# Substitutions in a minibinder against an Aurantimonadaceae protein

The target is a putative nucleic acid-binding protein from Aurantimonadaceae.

Target sequence: MDGPTIYLDTNVLIALVEPVAPLTPNQRVFVEQIDAGALIAVTSEIALAECLVKPLTDAVAHTVRAYYALFASQSWLAVMSVSRAVLVEAAALRAAHRMALPDAIHVASARLAEASAFVTDDRRLPVPAVEKLGWSDMPVIR

Starting binder sequence: MKFKEFNYKIGEIILDDAEELLKEDPDEAKEILANYFKHDNPDLIAEMPEEEVEEYLENPEKLLEFLREKNEEEKKELEKQ

Predicted starting complex, target first:
Amino acid sequence: MDGPTIYLDTNVLIALVEPVAPLTPNQRVFVEQIDAGALIAVTSEIALAECLVKPLTDAVAHTVRAYYALFASQSWLAVMSVSRAVLVEAAALRAAHRMALPDAIHVASARLAEASAFVTDDRRLPVPAVEKLGWSDMPVIR
Amino acid sequence: MKFKEFNYKIGEIILDDAEELLKEDPDEAKEILANYFKHDNPDLIAEMPEEEVEEYLENPEKLLEFLREKNEEEKKELEKQ
């Protein structure tokens, strides 16, 4: 079994594709751990739809192409389909918590992937049964 | 594909778009190149004379050429692995 699975929300992907600052030291360690196979990064196809809104709105063609490249078959980022199993789990999450459907799909995907952590800067998002980590204050993951 | 290989690929996509934009909207191309230079190359910038950094930021064609050369060096290093 490879290392632990780490779920990345949409804003983390945006920070990696459209950076506004250099990576912090701990963020650099994270991407090095991905390349070394020590961590497995996972997200959902729904993140593609979310990533594309702003560059399509602003007509920034190179950014649109970068997101297509990110979501293409890649060894470092696993992308989960939005399956019936994910949707059923998302419905259960919405029944138990006040969350929007896209958030529920992200959290359901992380739960079904058995992620060890869910990386987001959204302090209000409930992520039951998965450890929530911030991206901006990312720790070193063991 | 590793994250390093993906990052190189994004860089080439950005540089290709900026090169095309230099013909039609050089101010936008300059902004794209400046942002890429600053955010993807912080260690390099920290070691550069301030005058050299400013010359690149003011001269997008020169900056494009420089960034192409840096990306070719990255490609060669990736191919060694």

All structures and outcomes here are computed predictions, untested by experiment.

## 1. H39Y

H39Y, in the binder's second helix, is predicted to leave binding about the same. His39 rests against target Pro19 and Val20 and hydrogen-bonds to their backbone. Tyrosine gives up those bonds but extends the packing to target Ala21 and Pro22, while binder Asp43 gains a salt bridge to target Arg28. The gains and losses may cancel. The starting design remains the current lead.

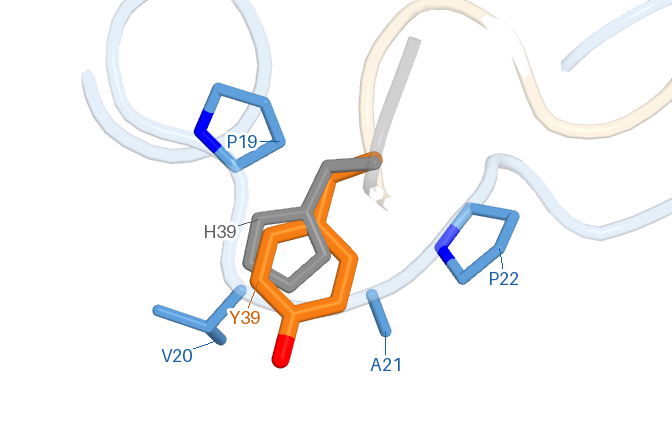
H39Y, with the old side chain in gray, the new one in orange, and target Pro19, Val20, Ala21 and Pro22 in blue. Throughout, dashed lines are the polar contacts of just the one model drawn; a bond that most other predictions lack is treated as absent in the text.

## 2. K2L

Predicted binding is essentially unchanged by K2L, in the binder's N-terminal loop. Lysine and leucine both lie against target Asp35, so that contact does not appear to need a positive charge. The substitution is not kept.

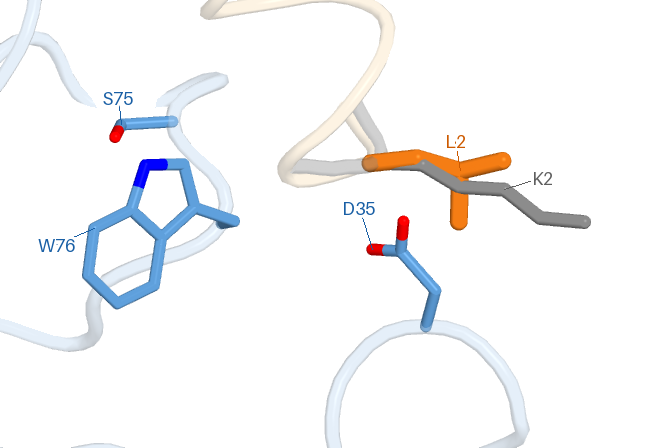
K2L beside target Asp35, Ser75 and Trp76.

## 3. I10S

The I10S mutant, altered in the first helix, is predicted to bind more weakly. Ile10 touches target Ala66, whereas with serine the binder cannot be placed reliably. A small polar side chain probably leaves too little to fill this site. The current lead keeps Ile10.

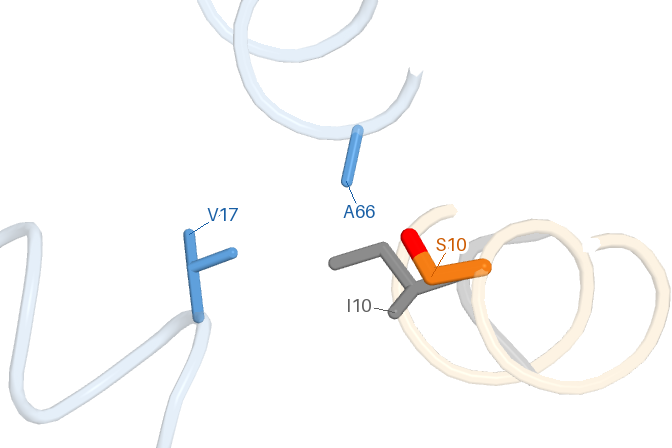
I10S near target Val17 and Ala66.

## 4. D43E

D43E, in the third helix, makes no appreciable difference to predicted binding. Asp43 has no stable partner in the current lead, and the longer glutamate only grazes target Arg28. Binder His39 also loses its packing against target Pro19. The mutant is set aside.

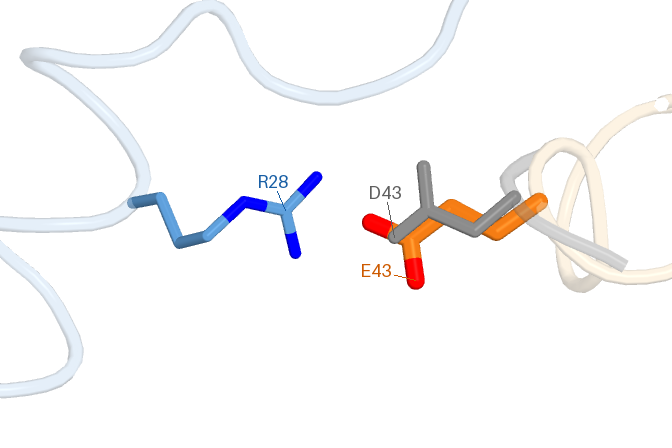
D43E and target Arg28.

## 5. I10K

I10K is predicted to strengthen binding greatly. Lysine keeps isoleucine's contact with target Ala66, adds packing against target Val17 and hydrogen-bonds to that residue's backbone. Its hydrocarbon stem can cover nonpolar surface while its amino group reaches a backbone carbonyl, a combination that plausibly explains the gain.

Elsewhere, binder Asp40 meets target Pro19 and binder Asp43 forms a salt bridge with target Arg28. Binder Asp17 and His39 lose their hydrogen bonds to the backbone of target His62 and Val20, respectively. This mutant becomes the current lead.

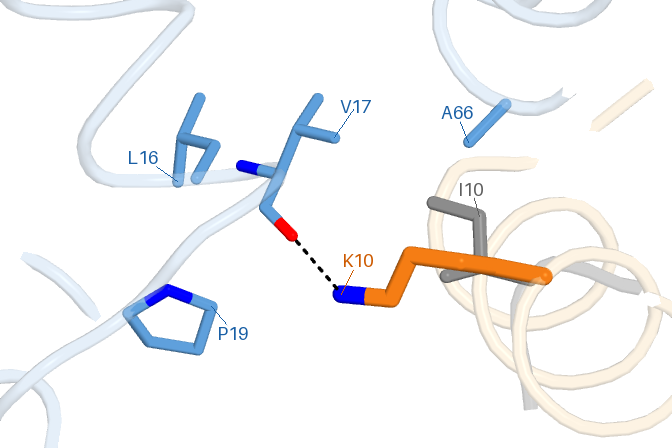
I10K among target Leu16, Val17, Pro19 and Ala66.

## 6. K10M

A large loss of binding is predicted for K10M. Methionine still lies against target Val17 and Ala66, but it cannot donate lysine's hydrogen bond to the Val17 backbone. Since both side chains are long and flexible, the comparison suggests that the charged tip matters.

The two hydrogen bonds lost with I10K return, while binder Ile13 and Asp40 lose their packing against target Arg65 and Pro19, respectively. Lys10 stays.

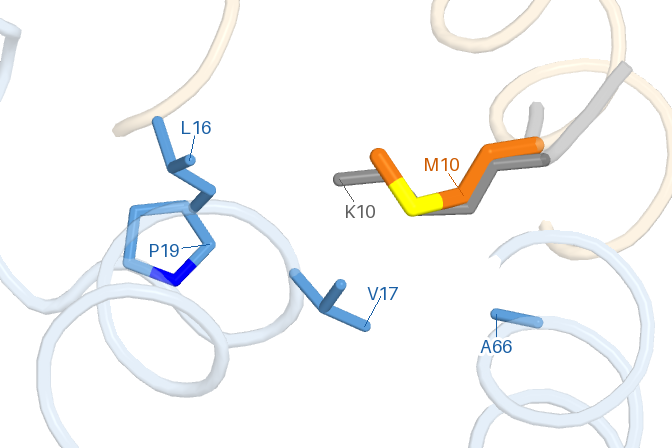
K10M with target Leu16, Val17, Pro19 and Ala66.

## 7. K10Y

K10Y is predicted to weaken binding sharply. Lysine's packing and hydrogen bond at target Val17 give way to an uncertain binding arrangement, so no new contacts can be assigned. Tyrosine can donate a hydrogen bond, but its rigid ring may be unable to follow lysine's path to the backbone. The substitution is dropped.

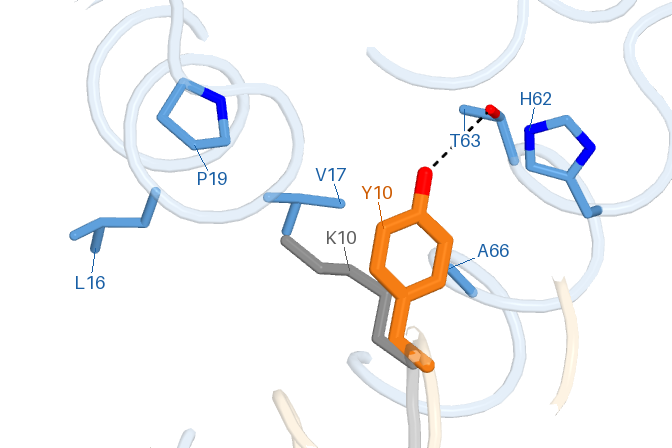
K10Y near target Leu16, Val17, Pro19, His62, Thr63 and Ala66.

## 8. D17F

Further along the first helix, D17F is predicted to strengthen binding. Asp17 both touches and hydrogen-bonds to target His62. Phenylalanine keeps only the packing, but its broad aromatic face may suit the histidine ring, and it is less costly to shield from water than a carboxylate.

Binder His39 regains its hydrogen bond to the target Val20 backbone and reaches target Ala21, which may also contribute. Binder Lys10 loses contact with target Ala66, as do binder Ile14 and Ile32 with target His62. D17F joins I10K in the current lead.

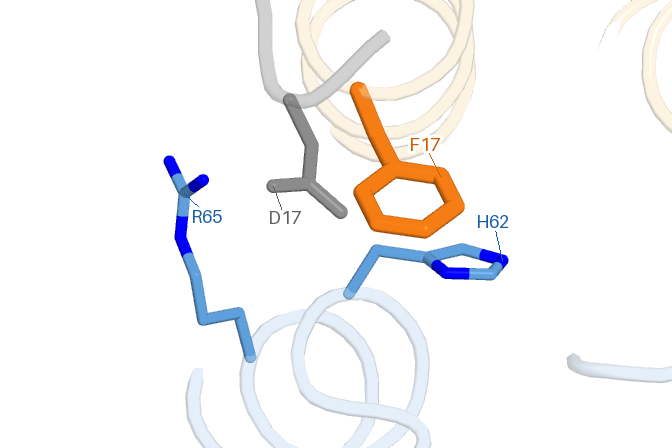
D17F beside target His62 and Arg65.

## 9. F3V

With F3V, at the start of the first helix, binding is predicted to be much weaker. Phe3 nestles among target Leu16, Val31 and Trp76, and its backbone hydrogen-bonds to target Asp35. The mutant has no dependable placement on the target, probably because valine is too short to span this hydrophobic patch. Phe3 is retained.

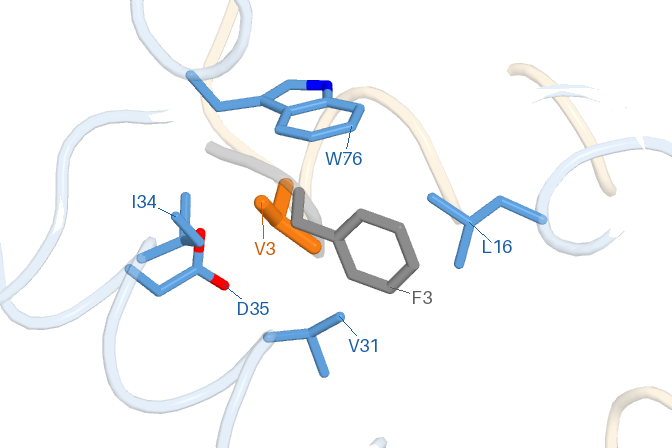
F3V laid onto the earlier design's pose, with target Leu16, Val31, Ile34, Asp35 and Trp76.

## 10. K38I

K38I, in the second helix, is predicted to weaken binding greatly. Both lysine and isoleucine merely brush target Pro22, so the contacts do not explain the loss. A β-branched residue might disturb the helix next to binder His39, but that is conjecture. The current lead keeps Lys38.

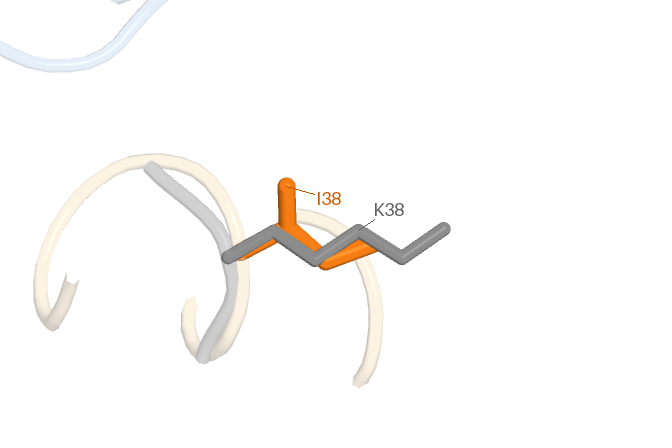
K38I, with no target residue close enough to draw.

## 11. F6I

Much weaker binding is predicted for F6I, in the first helix. Phe6 sits against target Val17, Ala69, Leu70 and Trp76, and with isoleucine the modelled complex becomes uncertain. As at binder position 3, a smaller aliphatic side chain seems unable to replace the ring's reach and flat surface. The mutant is discarded.

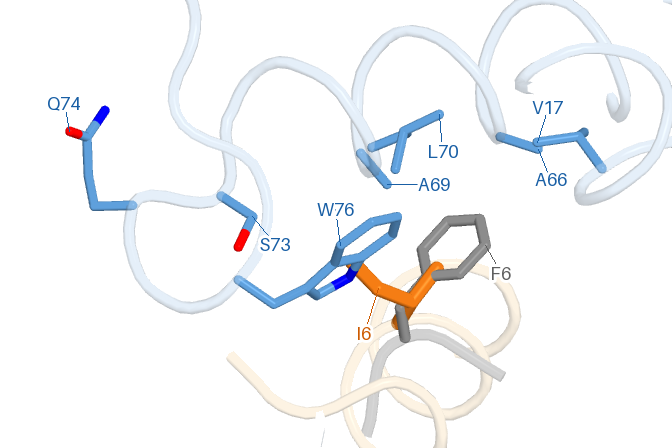
F6I among target Val17, Ala66, Ala69, Leu70, Ser73, Gln74 and Trp76.

## 12. I13F

The first-helix substitution I13F is predicted to strengthen binding. Ile13 contacts target His62 and Arg65, and phenylalanine keeps both while extending to target Ala66 and Ala69. These small alanines probably leave room for a ring to lie along the target helix.

Binder Ile14 also regains contact with target His62, and binder Phe17 reaches target Ala61. I13F is carried forward with I10K and D17F.

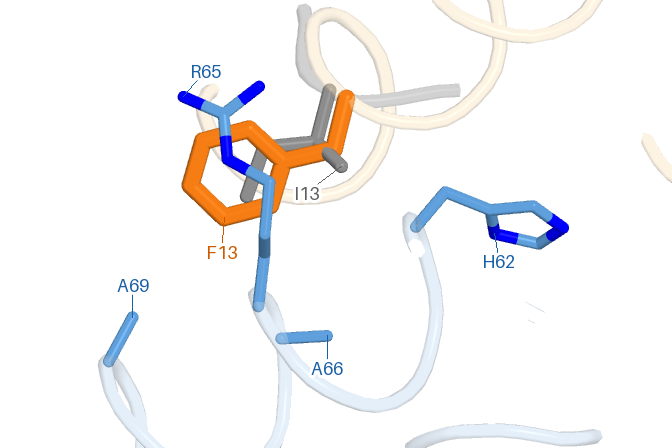
I13F against target His62, Arg65, Ala66 and Ala69.

## 13. L63A

In the binder's fifth helix, L63A is predicted to weaken binding. Neither residue makes a lasting contact with the target, so the interface offers no explanation. Shortening the leucine could loosen the binder's own packing. Leu63 stays.

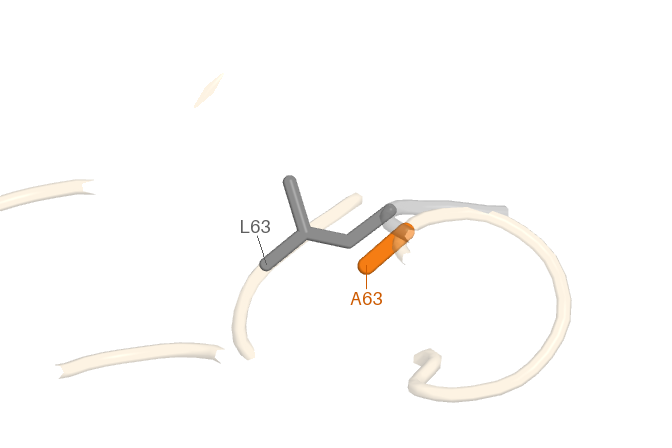
L63A, with no target residue near enough to show.

## 14. E74M

E74M, also in the fifth helix, leaves predicted binding about where it is. Neither glutamate nor methionine engages the target consistently, which fits the lack of effect. The current lead is unchanged.

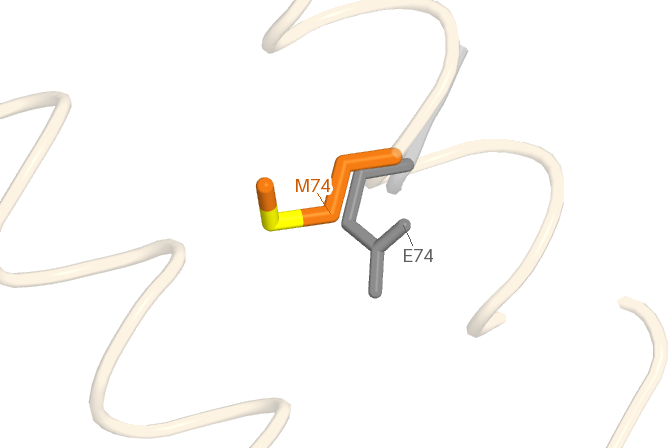
E74M, with no target residue within drawing range.

## 15. K2L

Made this time in the lead carrying I10K/I13F/D17F, K2L is predicted to weaken binding. Both side chains again touch target Asp35, so the contacts do not show why the outcome differs from that in the starting design. A substitution that is neutral in one background need not be neutral in another. Lys2 is kept.

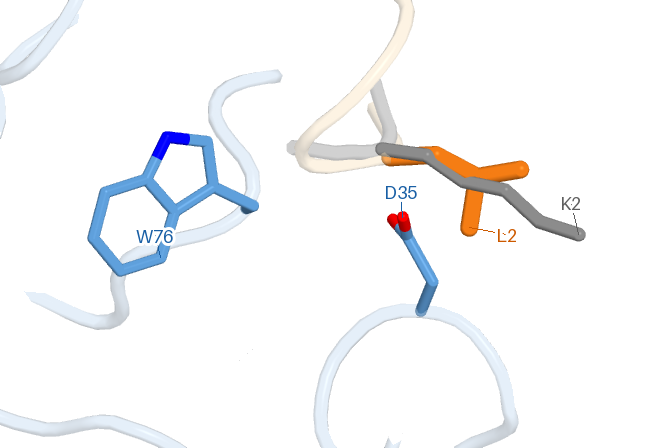
K2L beside target Asp35 and Trp76.

## 16. E47Q

Little or no change in binding is predicted for E47Q, in the third helix. It removes a negative charge at a position with no persistent target contact before or after. The substitution is not adopted.

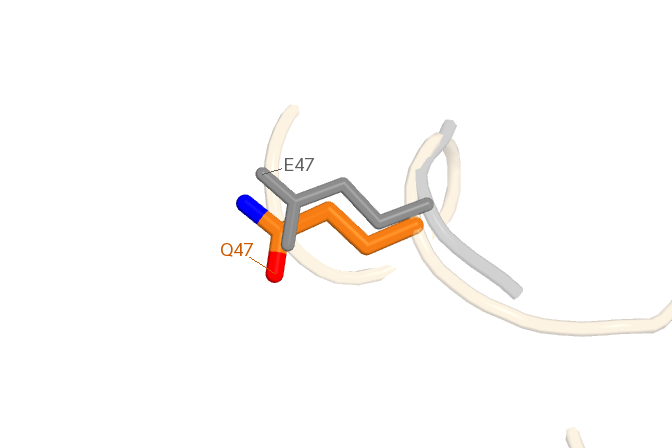
E47Q, with no target residue close enough to appear.

## The final design

The best design overall is I10K/I13F/D17F. It is predicted to bind much more strongly than the starting design, and its interface is modelled with confidence.

Final binder sequence: MKFKEFNYKKGEFILDFAEELLKEDPDEAKEILANYFKHDNPDLIAEMPEEEVEEYLENPEKLLEFLREKNEEEKKELEKQ

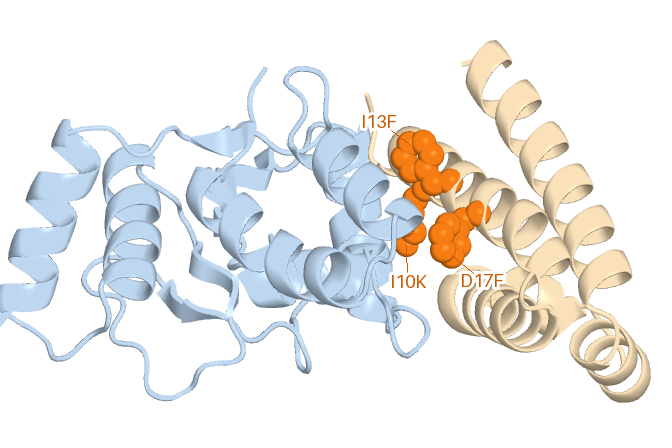
The final complex, with the target in pale blue, the binder in pale orange and the I10K/I13F/D17F side chains as orange spheres.

## What this target wants from a binder

The predictions favor an interface carried by one face of the binder's first helix, with four aromatic residues flanking a lysine. Binder Phe3 and Phe6 cover the hydrophobic surface formed by target Leu16, Val17, Val31, Ala69, Leu70 and Trp76. Binder Phe13 and Phe17, with Ile14 alongside, cover the target helix from Ala61 to Ala69. Between these groups, position 10 appears to need a long, flexible hydrogen-bond donor: in the final model, binder Lys10 bonds to the backbone of target Leu16 and Val17.

Polar contacts line the edges. The backbone of binder Met1 pairs with that of target Gln74 and Trp76, and the backbone of binder Phe3 and Lys4 bonds to target Asp35. Binder His39 hydrogen-bonds to the target loop at Pro19 and Val20, although tyrosine does about as well in the starting design. Binder Pro42 rests against target Pro22, and binder Asp43 forms a salt bridge with target Arg28.

The predictions argue against smaller aliphatic residues at binder positions 3 and 6, and against serine, methionine or tyrosine at position 10. They also favor keeping binder Lys2, Lys38 and Leu63, where the substitutions tried can weaken modelled binding with no evident change in target contacts.